The target was the small ribosomal subunit protein bS18 from bacteria, and the binder was a 90-residue miniprotein.

Target sequence: MAKKAKLKISTRLLRKKARRSSYGSAKRCRFSSGEIPTSAIDYKNVALLKSFITERGKILPARISGTCAQYQRKVAREIKKARAMALLPYASGHAF
Starting binder sequence: GEEVEIEYDEDDEKYIEDLIDLLKDAGLYPMIEDMVYNGIIMDLTVEEVVEDVIEEILGDDDDEDVKNIKLMIRFVVRYLYKRILKKLLQ

Folding the sequences together gives this model.
């Protein structure tokens, strides 16, 4: 038979935590602020794209880079293009 | 304080809608959905996304009073990850 359990959620605590989250609001999205033009998100712009990957070559989460969701998808696409063109490393779970 | 008690059965995802409603009422659901979407695009595992969402909402808070919120986040993120990934593969 299916197991049943109970989950008690404090709505007051949940709202308190929500007020302190900084995700997506006044975050430092460099594209939304105009600091960097969105046209700079391009596979040939290796210097820019390199700031969005980790040392192991994985694409940084938007929370870490501060990138708005709408631009995060474009960044990921251009990084994948740059990897295919041998301009950036692929992600490695195995160092080599 | 105000508490909502949600009875759940791990074989039945109906309780997830109640959890989502709580997150919507707190204003957290759009952020969580966005984090899950971005995590999938970034090739993160579902567990990596769960930890990112927990860190964003709760930080390093390990008090007993947040344990149920962590479970709620885990249930909702795992549900969303599966659904969003399925849509992206279609």
């Amino acid at each position: 038979m299916a197991k049943k359990a109970k989950l008690k959620i404090s709505t007051r605590l949940l709202r308190k935590k929500a007020r302190r989250s900084s995700y997506g609001s006044a975050k430092r999205c460099r594209f939304s602020s105009g600091e960097i033009p969105t046209s700079a998100i391009d596979y040939k712009n290796v210097a820019l794209l390199k700031s969005f990957i980790t040392e192991r070559g994985k694409i940084l989460p938007a929370r870490i880079s501060g990138t708005c969701a709408q631009y995060q998808r474009k960044v990921a696409r251009e990084i994948k293009k740059a990897r295919a063109m041998a301009l950036l490393p692929y992600a490695s779970g195995h160092a080599f | 304080g105000e508490e909502v008690e949600i009875e759940y059965d791990e074989d039945d995802e109906k309780y997830i809608e109640d959890l989502i409603d709580l997150l919507k009422d707190a204003g957290l659901y759009p952020m969580i959905e966005d984090m899950v979407y971005n995590g999938i695009i970034m090739d993160l595992t579902v567990e990596e996304v769960v930890e990112d969402v927990i860190e964003e909402i709760l930080g390093d808070d390990d008090d007993e009073d947040v344990k149920n919120i962590k479970l709620m986040i885990r249930f909702v993120v795992r549900y969303l990850y599966k659904r969003i990934l399925k849509k992206l593969l279609q």

The structures and the changes in binding described here are computed estimates, and none has been tested by experiment.

The first mutant carried two mutations, Val4 to Thr in the first strand and Glu55 to Arg in the third helix. It ranked level with the starting design, which therefore remained the best design so far. Neither binder was placed on the target with any confidence, so no contact could be assigned to either residue, before or after. The result says nothing reliable about threonine or arginine at these positions.

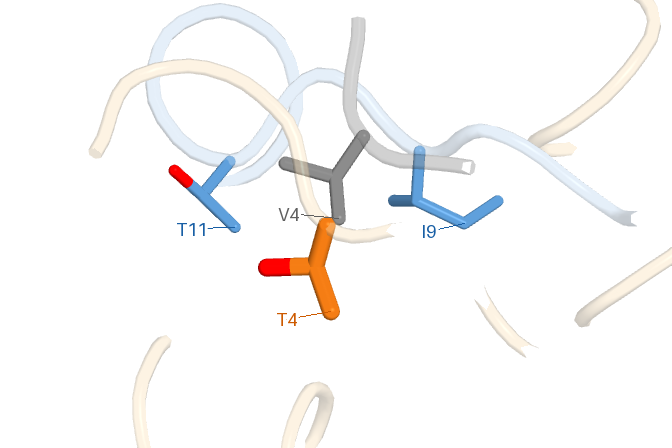
Close-up of the binder's Val4 to Thr, with the old side chain in gray, the new one in orange and the target's Ile9 and Thr11 in blue. In every panel, a dashed line is a polar contact in that particular model; the text counts only contacts that most of the models share.

Again starting from the original binder, the next mutant combined Glu2 to Ile, in the loop before the first strand, with Glu56 to Ile in the third helix. The calculation gave no preference either way, and the starting design was kept. Both mutations exchanged a negative side chain for a nonpolar one, a large chemical change, but the position of the binder on the target was still unreliable. The contacts cannot explain the result.

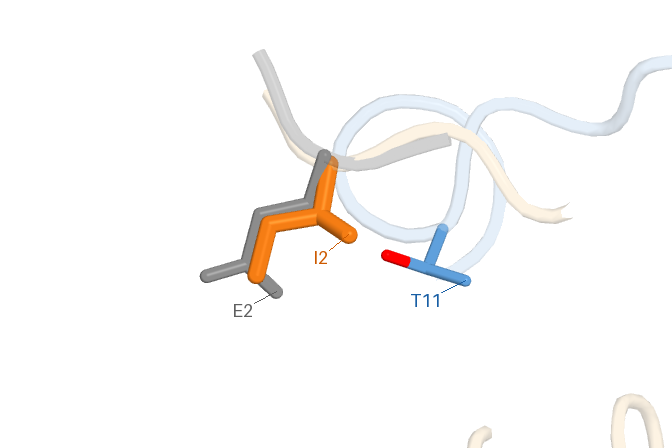
Close-up of the binder's Glu2 to Ile near the target's Thr11, with the old binder laid onto the new pose.

A third mutant of the starting design held four mutations: Glu2 to Met, Glu7 to Arg in the first strand, Glu10 to Gln in the loop after it, and Asp34 to Leu in the second helix. It was predicted to bind no better and no worse, so nothing was carried forward. Four negative charges had been removed, yet no dependable pose emerged, and the separate effects of the mutations stayed hidden.

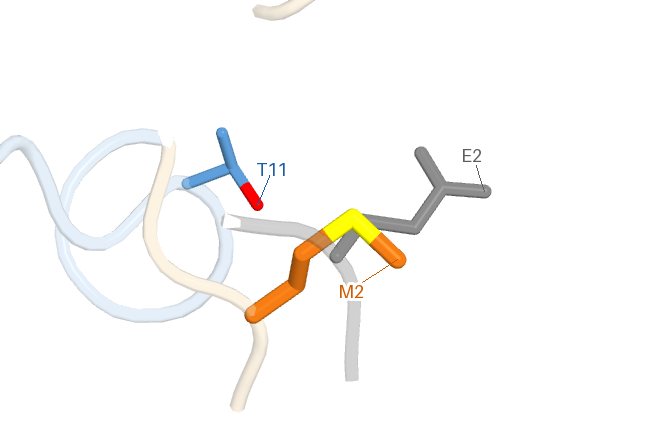
Close-up of the binder's Glu2 to Met, with the target's Thr11.

The next mutant also began from the starting design and brought together Glu7 to Arg, Leu44 to Tyr in the loop between the second and third helices, and Ile69 to Leu in the fourth helix. It was strongly favored by the calculation and became the best design so far, with all three mutations carried forward. The binder now had a confident pose. Tyr44 lay against the target's Ile59 and Pro61, and its side chain hydrogen-bonded to the backbone of Ile59. Leu69 sat among the target's Ile9, Leu13 and Leu14, a nonpolar setting that probably suits it. Arg7 rested along the target's Lys6 despite their like charges. Because the starting design had no reliable contacts for comparison, the gain belongs to the three mutations together.

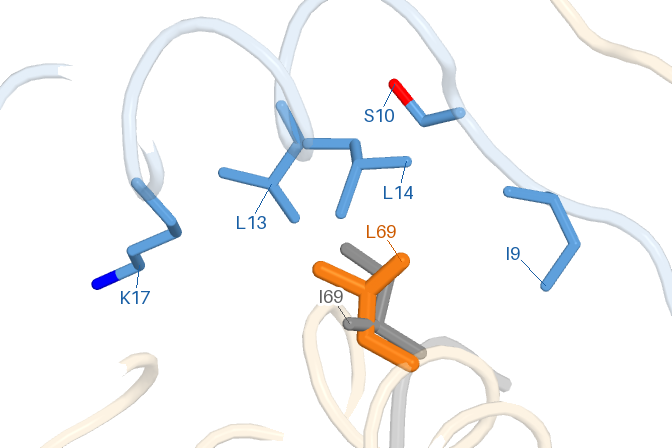
Close-up of the binder's Ile69 to Leu, with the target's Ile9, Leu13 and Leu14.

Three leucines were then replaced: Leu28 to Asn in the second helix, and Leu69 to Phe and Leu71 to Met in the fourth. This mutant ranked far worse, and the best design so far was unchanged. Leu28 had packed against the target's Leu14 and Ala18, whereas Asn28 made no lasting contact. Phe69 kept its predecessor's three neighbors and added Lys17, and Met71 still touched Leu7. The clearest loss was therefore at position 28, where a polar side chain probably fits poorly beside Leu14 and Ala18, although the three mutations were not separated.

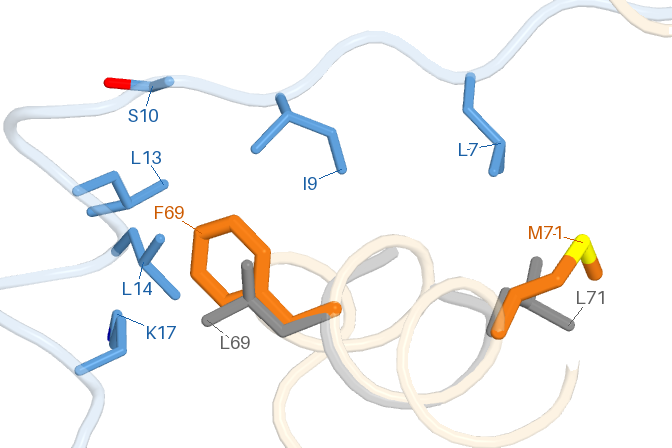
Close-up of the binder's Leu69 to Phe and Leu71 to Met, with the target's Leu7, Ile9, Leu13 and Leu14.

Four mutations came next: Glu2 to Gln, Met35 to Ile in the second helix, and Asp52 to Glu and Glu55 to Lys in the third. The mutant was favored by the calculation, and all four were carried into the best design so far. Gln2 gave up the salt bridge that Glu2 had formed with the target's Arg15, but its backbone made an additional hydrogen bond to Thr11. Ile35 kept the contact with Tyr23. Glu52 retained the salt bridge with Arg63 and also reached Pro61, perhaps because its side chain is longer. Lys55 stayed against Arg63 in spite of the like charge. Elsewhere, the unchanged Asn38 gained contacts with Ala69, Gln72 and Arg73. No single mutation can claim the improvement.

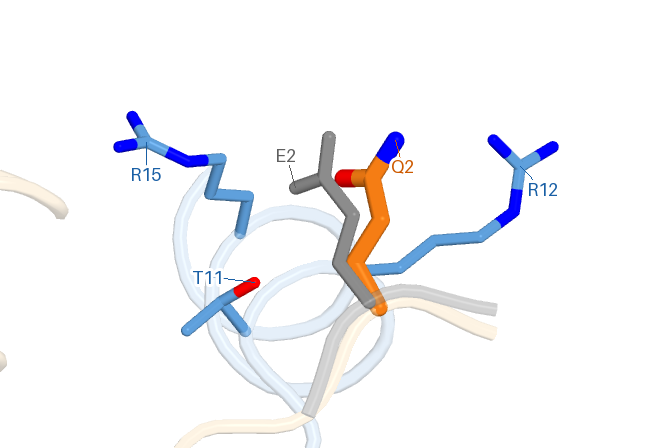
Close-up of the binder's Glu2 to Gln, with the target's Thr11 and Arg15.

The following mutant combined Val4 to Thr, Ile35 to Leu, Tyr37 to Arg in the second helix, and Leu69 to Gln. It was predicted to bind worse than the best design so far, which stood. Thr4 kept the strand's backbone pairing with the target's Ile9 but lost the packing on Thr11. Arg37 hardly met Arg73, which Tyr37 had covered, and Gln69 held on to Leu13 while losing Ile9 and Leu14. A polar side chain in that nonpolar pocket is a likely contributor. Leu35 still packed on Tyr23, so the contacts give no sign of harm there.

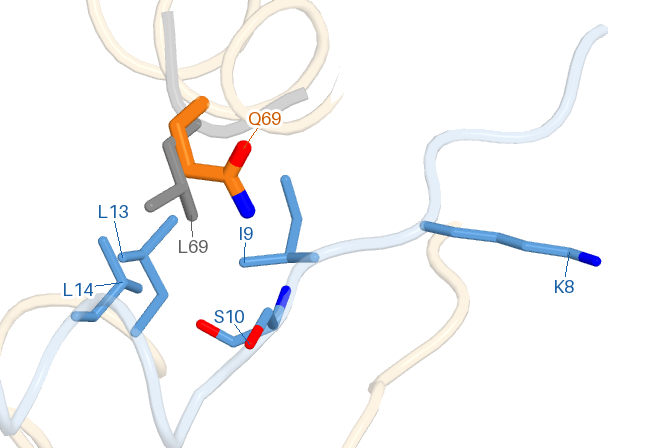
Close-up of the binder's Leu69 to Gln, with the target's Ile9, Leu13 and Leu14.

In another mutant, Asp43 to Leu, in the loop after the second helix, was joined by Glu56 to Lys and by Phe75 to Val in the fourth helix. The calculation disfavored it heavily, and none of the three was kept. In the best design so far, Asp43 formed a salt bridge with the target's Lys80, Glu56 hydrogen-bonded to Ser21 and packed on Tyr23, and Phe75 covered Leu7. The mutant had no trustworthy pose in which to look for replacements. Losing two negative charges opposite a basic target may have contributed, but the shares cannot be divided.

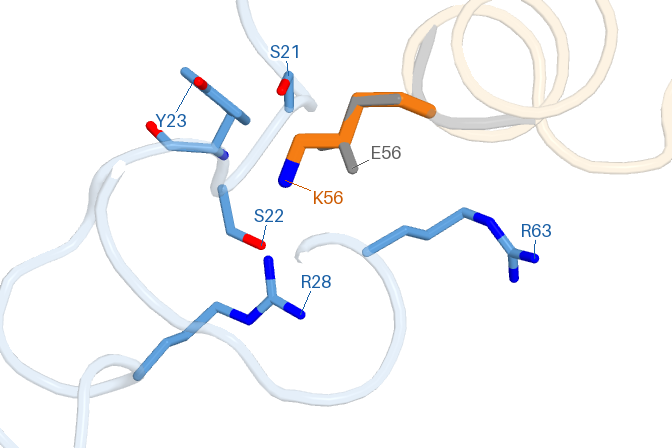
Close-up of the binder's Glu56 to Lys, laid onto the earlier design's pose, with the target's Ser21, Tyr23 and Arg63.

Two mutations made up the next mutant, Glu3 to Ile in the first strand and Asn68 to Glu in the fourth helix. It ranked better, and both became part of the best design so far. Glu3 had touched only the target's Ser10, while Ile3 packed on Lys8, Ile9 and Ser10. Like Asn68 before it, Glu68 used its side chain to hydrogen-bond to the backbone of Lys8; it still packed on Lys8 but no longer on Leu7. A negative side chain plausibly suits a place beside a lysine. The unchanged Leu19, Arg74 and Phe75 also gained contacts, so the benefit cannot be assigned to one mutation.

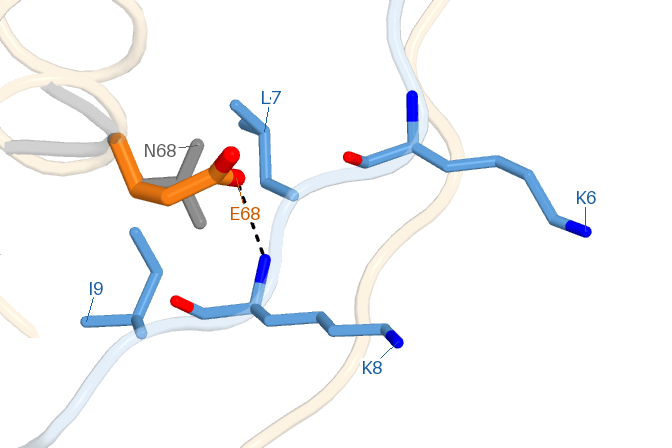
Close-up of the binder's Asn68 to Glu, with the target's Leu7 and Lys8.

Gly1 to Thr at the start of the chain, Ile6 to Val in the first strand, Met31 to Gln in the second helix and Leu69 to Val were tested together. This mutant was disfavored by the calculation, and the best design so far stayed in place. Val69 kept only Leu14 of the three target residues that Leu69 had touched, as might be expected of a smaller side chain. Val6 preserved the backbone hydrogen bond with Leu7, Gln31 still lay on Tyr23, and Thr1 made only slight contact. Glu10 and Leu23, though not mutated, also lost contacts, so Val69 is only part of the picture.

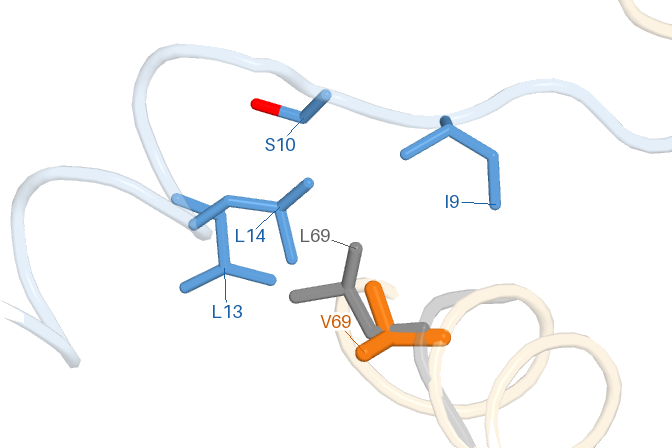
Close-up of the binder's Leu69 to Val, with the target's Ile9, Leu13 and Leu14.

The next mutant contained Gly1 to Leu, Arg7 to Gln and Leu28 to Glu. It was predicted to bind far worse, and its mutations were dropped. Glu28 remained against the target's Ala18 and hydrogen-bonded to its backbone, but contact with Leu14 was gone; a charged group is probably a poor partner for that leucine. Gln7 had only slight contact with Ala5 and Lys6, where Arg7 had packed on Lys6, and Leu1 found no stable partner. Tyr8 gained packing while Glu10 lost its contacts with Lys3. The three effects remain entangled.

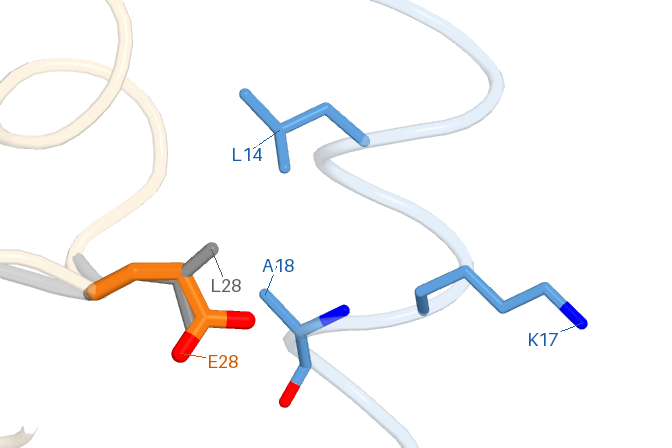
Close-up of the binder's Leu28 to Glu, with the target's Leu14 and Ala18.

Tyr8 to His, in the first strand, was paired with Leu71 to Phe, in the fourth helix. The pair ranked worse than the best design so far, which was retained. His8 kept the backbone hydrogen bond with the target's Ala5 and added packing on Lys3. Phe71 still touched Leu7 but exchanged Ala5 for Lys4. These local changes do not account for the result. Contacts of the unchanged Asp9, Glu10 and Arg74 disappeared, although Asp34 gained a salt bridge with Arg73.

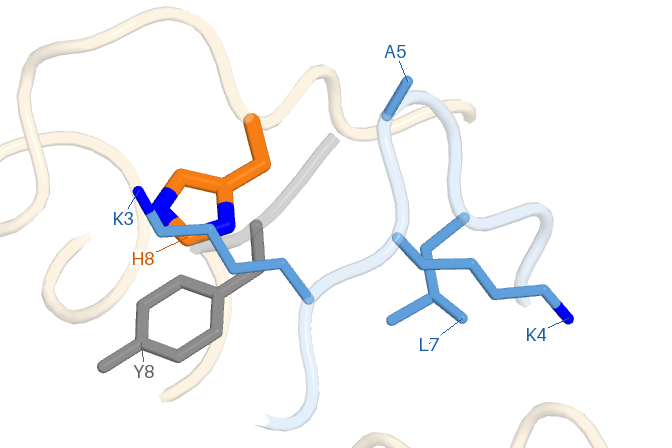
Close-up of the binder's Tyr8 to His, with the target's Lys3, Lys4 and Ala5.

Another mutant joined Leu19 to Phe in the first helix, Glu48 to Asp in the third and Glu68 to Gly in the fourth. The calculation placed it below the best design so far, so none was adopted. Phe19 still packed on the target's Leu7, and Asp48 maintained the salt bridge with Lys58. Gly68, by contrast, lost the hydrogen bond to the backbone of Lys8 and kept only marginal contact, as expected when a side chain is removed. That is the most visible local loss, though not an isolated one.

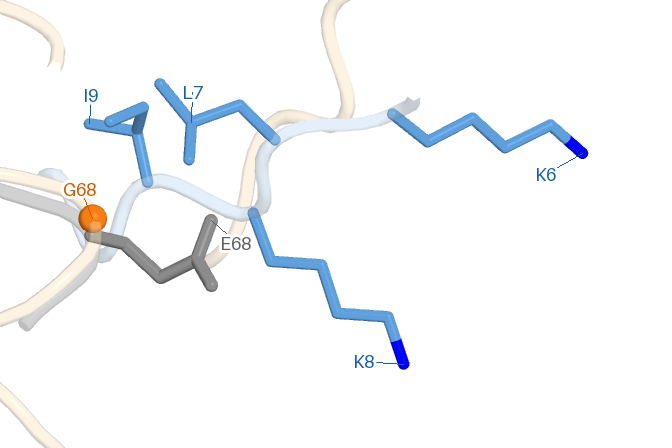
Close-up of the binder's Glu68 to Gly, with the target's Leu7, Lys8 and Ile9.

Leu22 to His in the first helix, Met31 to Ile and Asp34 to Met in the second, and Glu48 to Ile in the third formed the next mutant. It was strongly disfavored, and the best design so far did not change. There, Leu22 packed on the target's Ile9, Met31 on Tyr23, and Asp34 on Ala69 while hydrogen-bonding to Tyr23; Glu48 formed a salt bridge with Lys58. With no reliable pose for the mutant, the fate of each contact is unknown. Removing two acidic side chains may have hurt, but this remains an inference from four simultaneous mutations.

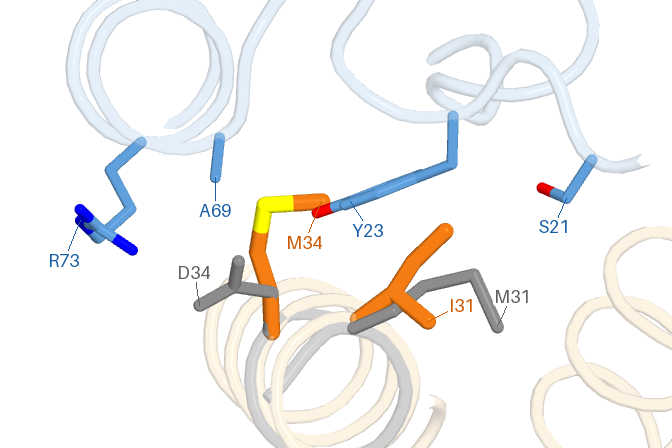
Close-up of the binder's Asp34 to Met and Met31 to Ile, laid onto the earlier design's pose, with the target's Tyr23, Ala69 and Arg73.

The following mutant had Val4 to Tyr, Leu22 to Tyr, Tyr44 to Arg and Glu47 to Ile, the last in the third helix. It ranked far worse and was set aside. Val4 had paired through its backbone with the target's Ile9, which Leu22 also covered, and Tyr44 had packed on Lys58 and Pro61 while hydrogen-bonding to the backbone of Ile59. Glu47 had made only slight contact with Met1. The mutant's pose was not dependable. Arginine at position 44 would bring a positive charge near Lys58, a possible but unproven reason for the loss.

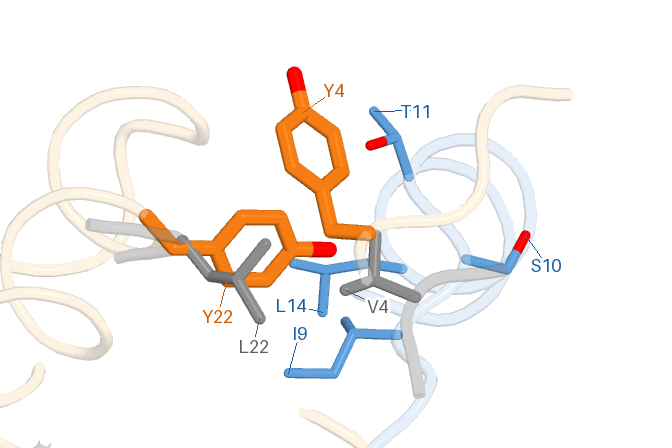
Close-up of the binder's Val4 to Tyr and Leu22 to Tyr, with the target's Ile9, Thr11 and Leu14.

Glu47 to Asn and Glu56 to Lys, both in the third helix, were then combined. The mutant was predicted to bind far worse, leaving the best design so far as it was. Position 47 had contributed little beforehand and made no stable contact afterward. Lys56 hydrogen-bonded to the backbone of the target's Ser21, but the packing of Glu56 on Tyr23 was lost. Reversing the charge close to a basic surface is a plausible cause. Met31 also lost Tyr23, and Glu10 lost Lys3, so the disturbance extended beyond the mutated helix.

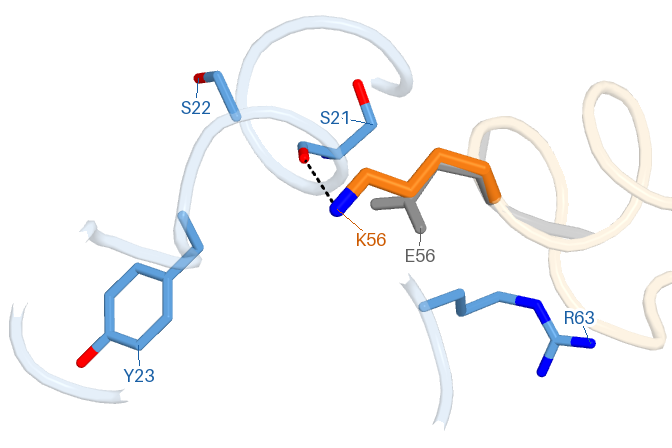
Close-up of the binder's Glu56 to Lys, with the target's Ser21, Tyr23 and Arg63.

A further mutant carried Tyr44 to Leu, Glu52 to Asp and Glu56 to Asp. It was heavily disfavored by the calculation, and all three mutations were left out. Leu44 made no stable contact in place of Tyr44's packing and hydrogen bond. Asp52 kept the salt bridge with the target's Arg63 but lost Pro61, while Asp56 kept the hydrogen bond to Ser21 and packed on Arg63 instead of Tyr23. Negative charge was preserved at both acidic positions, so the shorter side chains and the missing tyrosine are the likelier sources of loss, in unknown proportion.

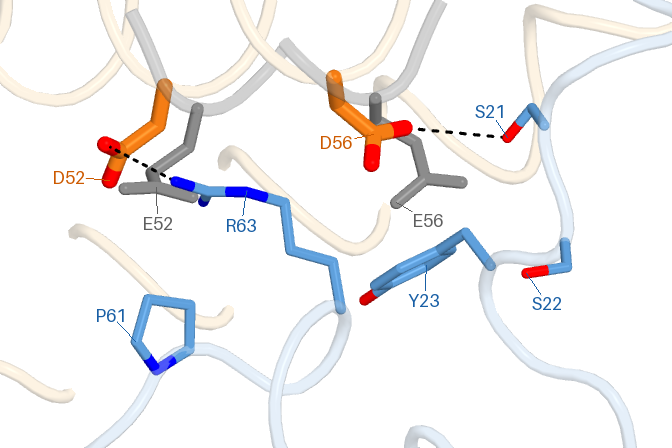
Close-up of the binder's Glu56 to Asp and Glu52 to Asp, with the target's Ser21, Tyr23, Pro61 and Arg63.

One more mutant combined Ile3 to Phe and Tyr8 to Arg in the first strand with Glu48 to Arg in the third helix and Leu71 to Met in the fourth. It ranked far worse than the best design so far, and nothing was carried forward. Ile3 had packed on the target's Lys8, Ile9 and Ser10, Tyr8 had paired through its backbone with Ala5, Glu48 had bridged to Lys58, and Leu71 had covered Ala5 and Leu7. No reliable pose showed what replaced these contacts. Two new arginines facing a lysine-rich region may have been unfavorable, but the mutations were not tested apart.

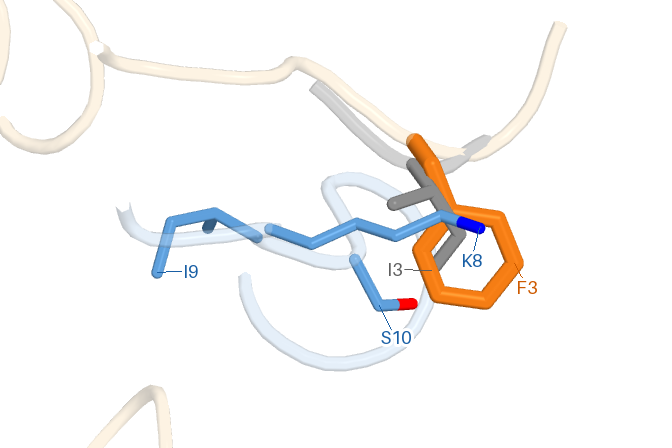
Close-up of the binder's Ile3 to Phe, with the target's Lys8, Ile9 and Ser10.

The best design overall was the mutant that introduced Ile3 and Glu68, on top of Gln2, Arg7, Ile35, Tyr44, Glu52, Lys55 and Leu69 from the earlier gains. It ranked far better than the starting design, and its modeled interface was confident.

Final binder sequence: GQIVEIRYDEDDEKYIEDLIDLLKDAGLYPMIEDIVYNGIIMDYTVEEVVEEVIKEILGDDDDEDVKELKLMIRFVVRYLYKRILKKLLQ

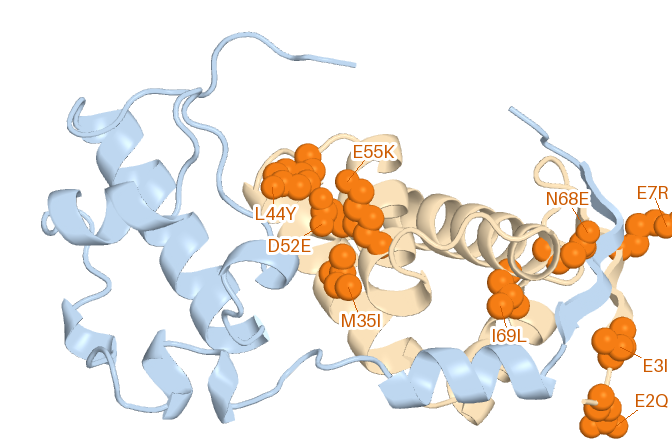
The whole final complex, with the target in pale blue, the binder in pale orange and the side chains that differ from the start shown as orange spheres.

For this target, the predictions favored a binder that paired its first strand with the target's strand, covered the nonpolar residues beside it, and placed acidic groups near the surrounding lysines and arginines. Along the first strand, backbone pairing came from Val4, Ile6 and Tyr8, and Ile3 added nonpolar cover. Pairing alone was not enough, since several disfavored mutants kept it. Leu28 and Leu69 faced the nonpolar patch around the target's Ile9, Leu13, Leu14 and Ala18. Asparagine or glutamate at 28, and glutamine, valine or phenylalanine at 69, appeared only in disfavored mutants, always with other mutations. Phenylalanine kept the old contacts, so its fault, if any, is unclear.

At position 44 the predictions favored tyrosine, which combined packing on Pro61 with a hydrogen bond to the backbone of Ile59; arginine and leucine both appeared in strongly disfavored mutants. Glutamate was the best-supported choice at 56, where lysine twice accompanied a large loss and aspartate once. Glutamate at 48, 52 and 68 and aspartate at 34 and 43 also made useful polar or charged contacts in the best model, though none was tested alone. Positive charge was not excluded everywhere, as Arg7 and Lys55 lay along the target's Lys6 and Arg63 in favored designs. The predictions advise most against giving up the nonpolar side chains at 28 and 69, the tyrosine at 44 or the glutamate at 56, while leaving open how much each contributes by itself.